Mutational analysis of a minibinder against a LysM domain protein

The target is a LysM domain protein from Lactobacillales.

Target sequence: MTPAATTQASTTTTATAATTSSSKEWIAQKESGGSYTATNGQLIGRYQLSASYLNGDYSAANQEKVADQYVTSRYGSWDAAKSFWLSNGWY

Starting binder sequence: MSEEERKLANRMYQFFRRRGSPEAVELREMMFEVMSHPPDSKEGKRAYKKFKRLMKRLKKKYEKLLAQ

Co-folded model of the target and the binder:
Amino acid sequence: MTPAATTQASTTTTATAATTSSSKEWIAQKESGGSYTATNGQLIGRYQLSASYLNGDYSAANQEKVADQYVTSRYGSWDAAKSFWLSNGWY
Amino acid sequence: MSEEERKLANRMYQFFRRRGSPEAVELREMMFEVMSHPPDSKEGKRAYKKFKRLMKRLKKKYEKLLAQ
Repeated sequence: MTPAATTQASTTTTATAATTSSSKEWIAQKESGGSYTATNGQLIGRYQLSASYLNGDYSAANQEKVADQYVTSRYGSWDAAKSFWLSNGWY
Repeated sequence: MSEEERKLANRMYQFFRRRGSPEAVELREMMFEVMSHPPDSKEGKRAYKKFKRLMKRLKKKYEKLLAQ
């Protein structure tokens, strides 16, 4: 049943991979294709967060942290955020 | 909000987002505020009134830019 998982290389995300849910990654792919440098005006990075939430720190580590805080405060979990996204096309 | 309103708001959001316009963030935050409250609550009714004003202003800008 379980496929051989694991040709993935964990090169740049070693510390954050332990905390990333599949719904979080799904949203990252939908919002930016996974890019920490994607921008749409004031929507910044992997999770397309408002620049005001990032407080001028656009590092990948801060994007990960602030995305978790955003989702927790608004939806309670990344699974709930994904469900909201599927219904609305944004989160 | 009605399904037609929601669909229009979502289209306008993506339009403004792709242009990098600050209206994208403004609209997303207001839609979330509306959806955060029961629609018949005091907070929900207040949020919906604000949303209607925003939609009226942004629809004018949206239609003007589409006409270019």

All structures, and the interface scores used to judge binding, are predictions rather than measurements.

1. The first mutant changes the binder from N to Y at position 10, Q to R at position 14 and E to M at position 29. In the starting design, which serves as the baseline, N10 hydrogen-bonds to target W90 and the N88 backbone, Q14 to the target G89 backbone, and E29 to target Y53. E29 also forms a salt bridge with target R74. The mutant is inferior by the score and is discarded. No reliable complex is predicted, possibly because several polar links are disturbed at once.

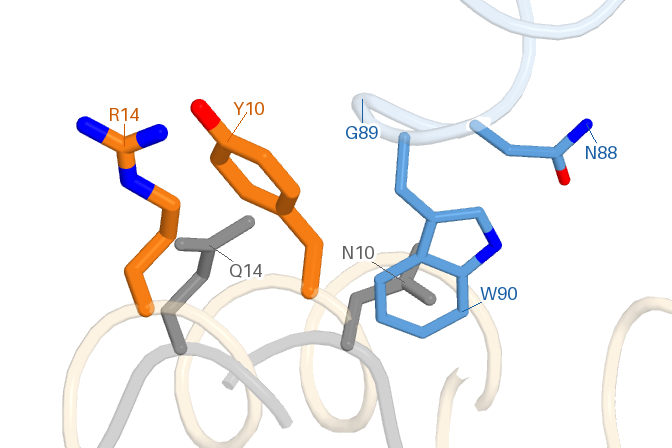
N to Y at position 10 and Q to R at position 14 beside target N88, G89 and W90, with old side chains gray, new ones orange and target residues blue. In every panel, a dashed line is a polar contact in that particular model; a bond that most other predictions lack is treated as absent in the text.

2. R to D at position 6, R to K at position 28 and F to Y at position 32 are combined. Binder R6 and R28 hydrogen-bond to the target backbone at S87 and Q48, respectively; R28 also rests on target W90, and F32 on target R74, Y75 and W90. These mutations are expected to reduce affinity greatly. The binder cannot be placed with confidence, and the effects of the charge reversal, shorter side chain and added hydroxyl cannot be separated.

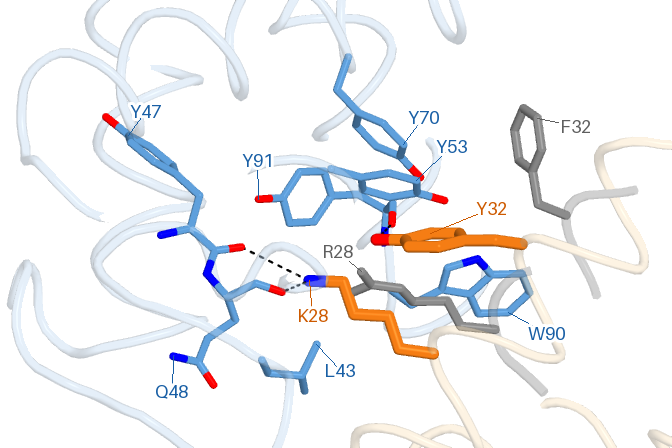
R to K at position 28 and F to Y at position 32, with target residues including Q48, Y70 and W90.

3. Helix 1 receives Y to F at position 13 and R to Y at position 17. Binder Y13 lies against target L43 and W90. R17 engages target E31 through a salt bridge and a backbone hydrogen bond, and contacts target N40, L43 and Q48. By the score, the pair is inferior to the baseline. Its binding geometry is uncertain, but tyrosine's inability to form the salt bridge may contribute.

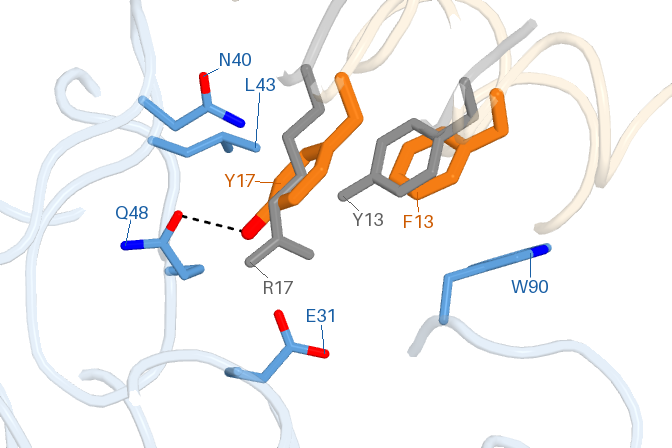
Y to F at position 13 and R to Y at position 17, with target E31, N40, L43, Q48 and W90.

4. R to H at position 17 replaces the partner of target E31, while M to T at position 35 replaces a side chain contacting target F84, N88 and W90. A large reduction in affinity is expected. No dependable pose emerges. Histidine is shorter than arginine and mostly uncharged, and threonine is small and polar, so both sites may suffer.

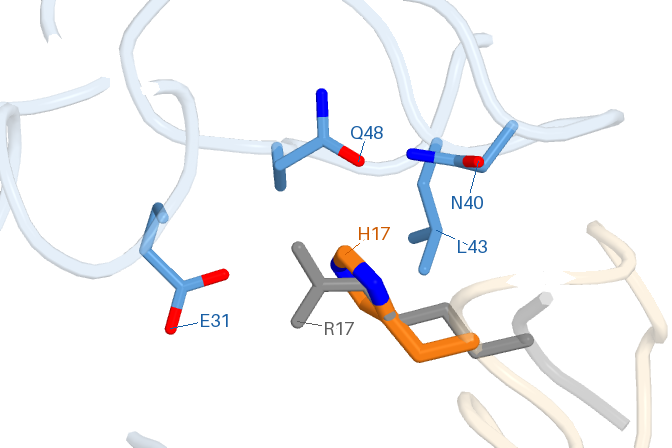
R to H at position 17, with target E31, N40, L43 and Q48.

5. M to W at position 31 alters a helix 2 residue that leans on target W90. This mutant proves inferior by the score. Binder W31 contacts target F84, N88 and W90 and hydrogen-bonds to N88, while binder N10 gains a bond to the target G89 backbone. However, N10 trades its hydrogen bond to target W90 for simple packing, and binder F32 and M35 lose contact with that ring. The bulky indole seems to gain contacts at its neighbours' expense.

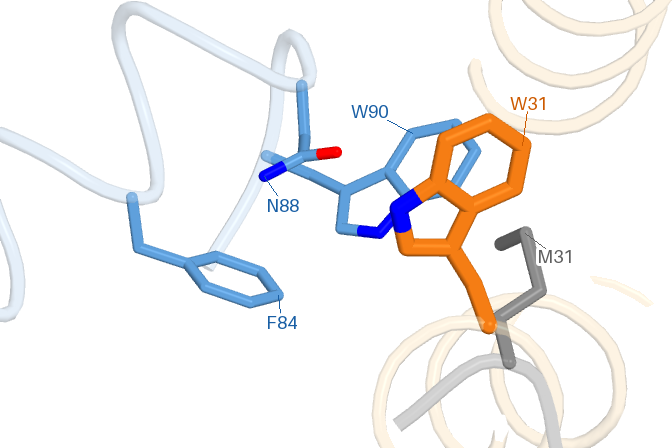
M to W at position 31, with target F84, N88 and W90.

6. N to R at position 10 accompanies F to D at position 32. The original asparagine hydrogen-bonds to target N88 and W90, and the phenylalanine covers target R74, Y75 and W90. The combination is expected to reduce affinity. Its contacts cannot be assigned reliably, although placing a carboxylate against a largely aromatic surface is a plausible cost.

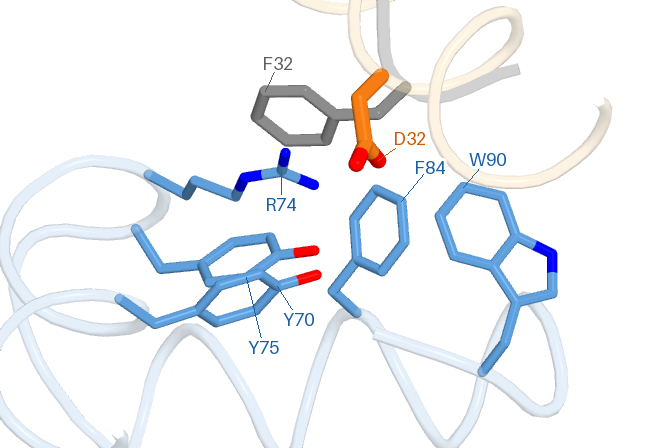
F to D at position 32, with the mutant superimposed on the baseline pose near target R74, Y75, F84 and W90.

7. Y to R at position 13 and F to W at position 32 replace two rings that both touch target W90, the first also meeting target L43 and the second target R74 and Y75. The result is inferior by the score, with no trustworthy docking arrangement. Arginine may suit the nonpolar contact poorly, or tryptophan may be too large.

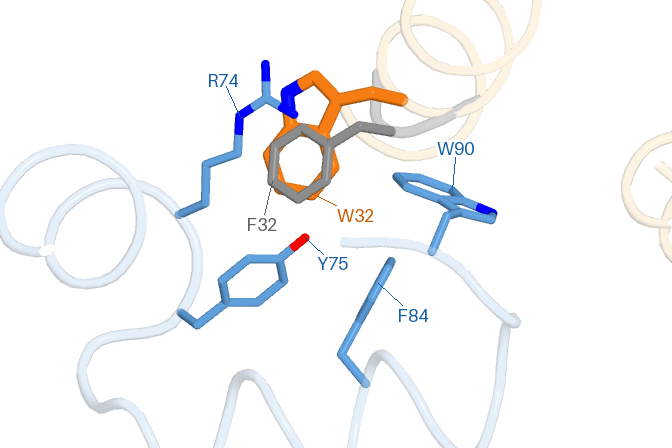
F to W at position 32, with target R74, Y75, F84 and W90.

8. This mutant carries Y to V at position 13, R to Y at position 28 and E to D at position 29. In the baseline, Y13 meets target L43 and W90, R28 meets target Q48 and W90, and E29 reaches target Y53 and R74. Affinity is expected to be sharply reduced. The complex is not confidently modelled; the shorter valine and aspartate may fall short of their partners, and tyrosine may be a poor substitute for arginine.

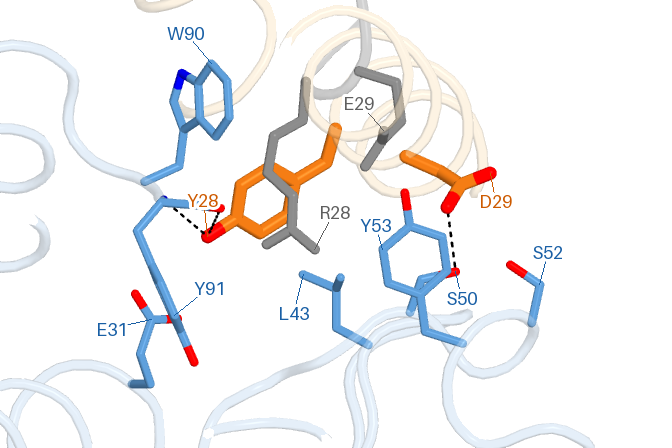
R to Y at position 28 and E to D at position 29, with target residues including L43, Y53 and W90.

9. M to F at position 31 again replaces the methionine resting on target W90. The mutant is comparable by the score, and the baseline stands. Binder F31 reaches target F84, N88 and W90, A9 gains contact with target W90, and N10 with target G89. Meanwhile, target W90 loses its hydrogen bond to binder N10 and its packing with F32, and binder Q14 releases target G89. Gains and losses appear to cancel. Unlike tryptophan, phenylalanine leaves binder M35 on target W90, which may explain its milder effect.

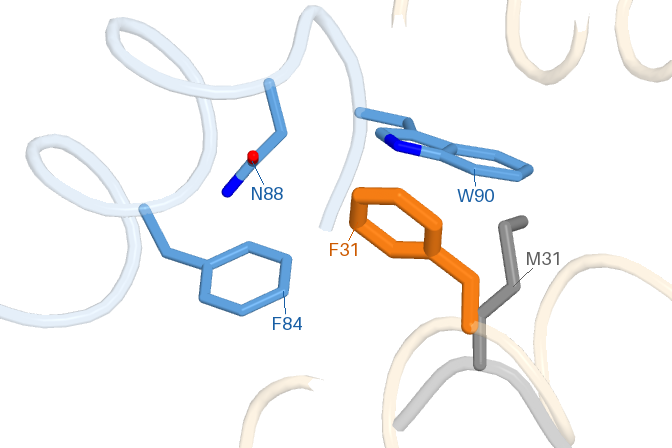
M to F at position 31, with target F84, N88 and W90.

10. F to L at position 16 changes a helix 1 residue with no persistent target contact. The mutation is expected to enhance affinity and enters the baseline. L16 makes no persistent contact either, so the interface contacts do not explain the gain. An effect on the packing of the binder's own helices is conceivable.

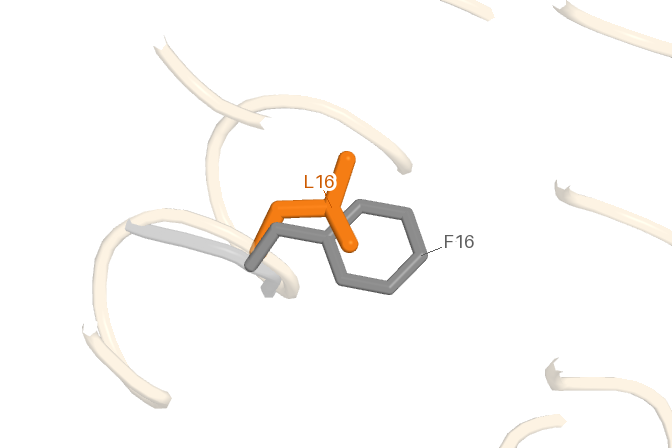
F to L at position 16, with the previous binder superimposed on the new pose and no target residue near enough to draw.

11. R to F at position 28 replaces an arginine that, in the new baseline, lies against target W90. The mutant is far inferior by the score and yields no credible pose. Because this mutation stands alone, it suggests that the site needs arginine's flexible length or polar tip, consistent with the earlier mutants containing lysine or tyrosine here.

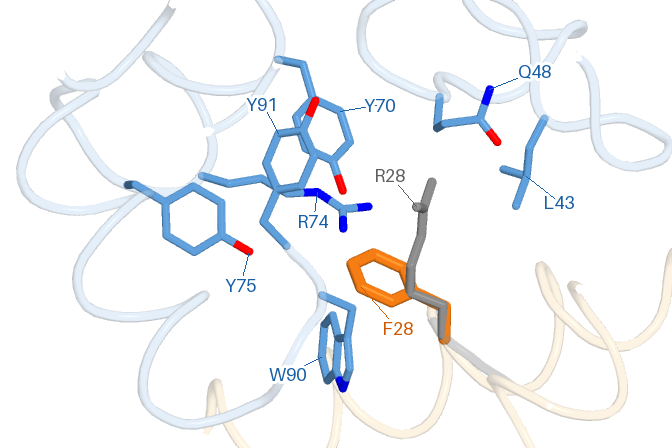
R to F at position 28, with the mutant superimposed on the baseline pose near target L43, Q48, W90 and Y91.

12. N to S at position 10, M to L at position 35 and H to T at position 37 are introduced together. Binder N10 touches target N88 and hydrogen-bonds to its backbone and to W90; M35 contacts target F84 and W90; H37, in a binder loop, has no stable target partner. Superior by the score, this mutant becomes the baseline. S10 retains both hydrogen bonds, L35 retains both aromatic contacts, and T37 stays off the interface. More compact side chains may make the same interactions more economically, but no single mutation can be credited.

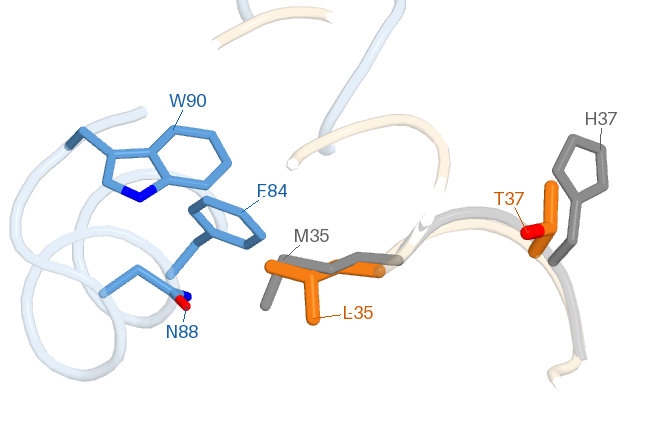
M to L at position 35 and H to T at position 37, with target F84, N88 and W90.

13. A to G at position 9 and K to E at position 59 affect helices 1 and 3, where neither original residue consistently touches the target. An enhancement of affinity is expected, and both mutations are carried forward. The new residues also lack steady target contacts, leaving the improvement unexplained.

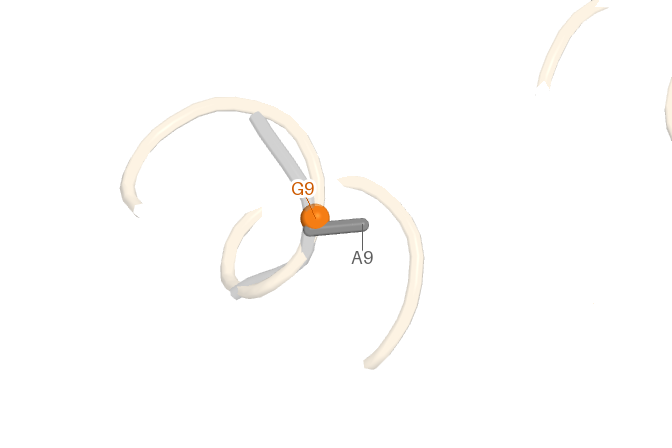
A to G at position 9, with no target residue close enough to show.

14. The next mutations are E to D at position 3, R to K at position 18 and K to A at position 60. Of the original residues, only R18 approaches the target, grazing N40. Affinity is expected to be essentially unchanged, so the baseline is retained. Binder K18 grazes the same residue and the other two remain unengaged, suggesting that these peripheral sites tolerate such changes.

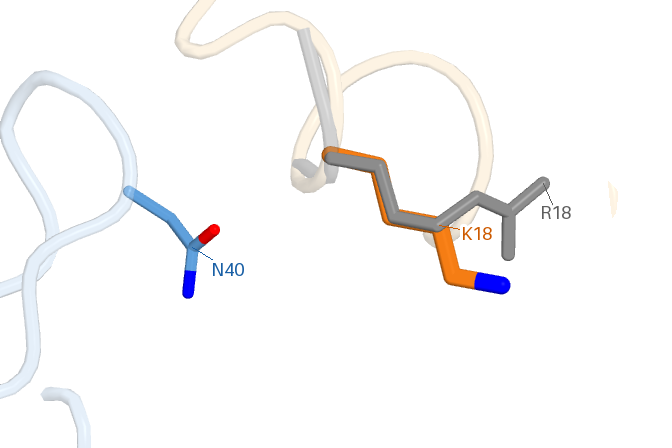
R to K at position 18, beside target N40.

15. R to Q at position 6 joins R to L at position 18 and L to N at position 35. Binder R6 hydrogen-bonds to target N88 and the S87 backbone, R18 brushes target N40, and L35 sits against target F84 and W90. By the score, the mutant is markedly inferior. Q6 only skims target N88, L18 still brushes target N40, and N35 makes marginal contact with target F84, N88 and W90. The unchanged binder R17 also loses target E31 and Q48, so weakening one side of the interface may unsettle the other.

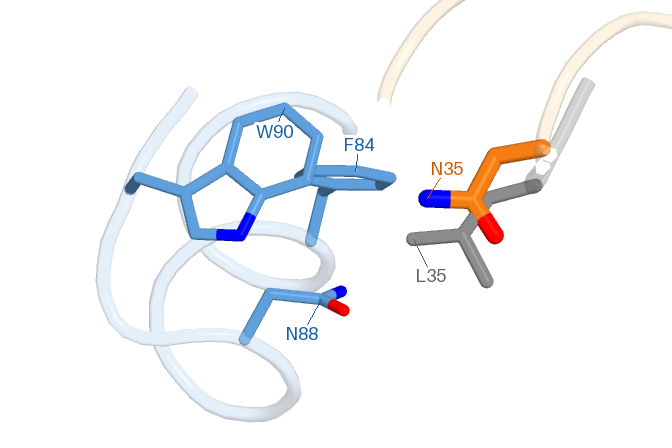
L to N at position 35, with target F84, N88 and W90.

16. M to L at position 30 and K to R at position 64 alter residues in helices 2 and 3 that have no lasting target contact. The mutant is about equal by the score and is not adopted. Neither replacement engages the target, and both preserve side-chain character, which probably accounts for the neutral result.

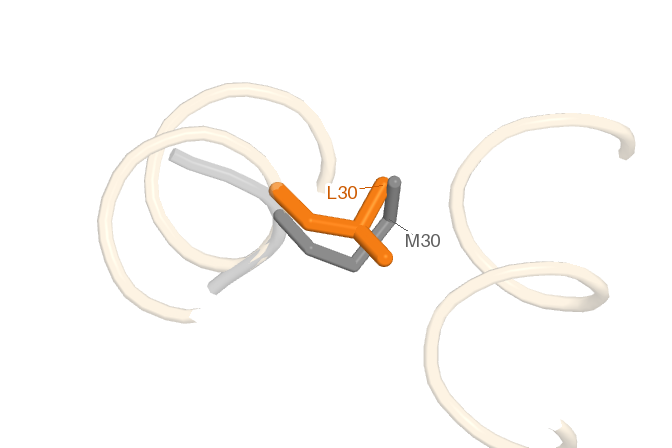
M to L at position 30, with no target residue within drawing range.

17. R to K at position 18, G to L at position 20 and F to L at position 32 are combined. Binder R18 lightly touches target N40, the loop residue G20 skims target N40 and G41, and F32 lies against target R74, Y75 and W90. The set is expected to reduce affinity substantially and is rejected. K18 has no steady contact, while L20 packs against target N40 and the binder R17 backbone hydrogen-bonds to it. L32 keeps target R74 and W90 but loses Y75, and binder E29 loses its salt bridge to target R74. Since K18 is tolerated in mutant 14, the losses around position 32 are a likely cause, though the loop mutation may contribute.

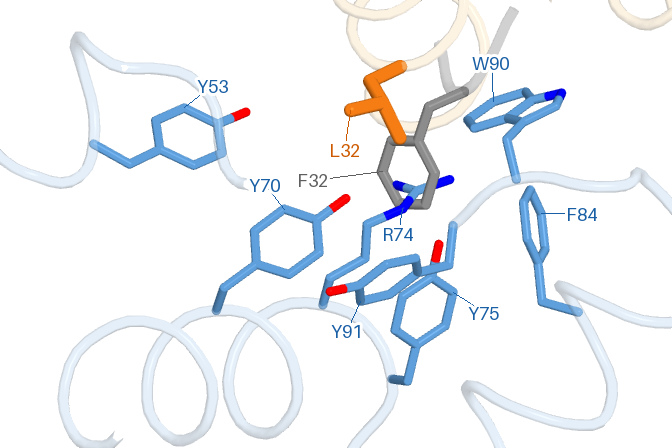
F to L at position 32, with target residues including Y53, R74, Y75 and W90.

The best design is mutant 13, which is far superior to the starting design by the score and has a confidently predicted interface. It carries A to G at position 9, N to S at position 10, F to L at position 16, M to L at position 35, H to T at position 37 and K to E at position 59.

Final binder sequence: MSEEERKLGSRMYQFLRRRGSPEAVELREMMFEVLSTPPDSKEGKRAYKKFKRLMKRLEKKYEKLLAQ

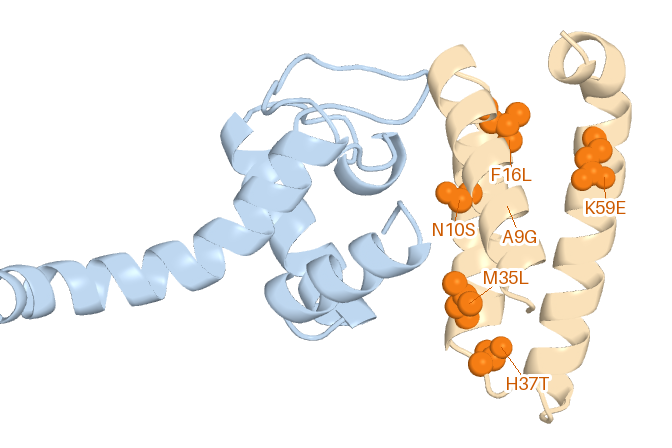
The whole final complex, with the target pale blue, the binder pale orange and side chains that differ from the start as orange spheres.

The predictions favor a binder whose first two helices surround target W90 with Y13, R28, M31, F32 and L35. Position 28 has the clearest preference, for arginine, which in the final model also hydrogen-bonds to the target Q48 backbone. Position 31 accepts methionine or phenylalanine, and position 35 suits a nonpolar leucine or methionine against target F84. Phenylalanine appears best at position 32, where it reaches target R74 and Y75, as does tyrosine at position 13, which joins binder V25 on target L43. These last two preferences rest on combined mutations.

Around this core, the favored design keeps a rim of polar interactions. Binder R17 pairs with target E31, and binder E29 with target R74 and Y53, so long side chains of complementary charge seem appropriate at both. Binder R6, S10 and Q14 supply hydrogen bonds to the target backbone at S87, N88 and G89, respectively.

The predictions disfavor phenylalanine at position 28, tryptophan at position 31, and combinations that remove the salt bridges or put small polar residues at positions 32 or 35. Additional contacts bring no predicted benefit here when existing ones are displaced. The computed gains instead come from mutants that preserve the core interactions while trimming side chains or changing residues outside the interface.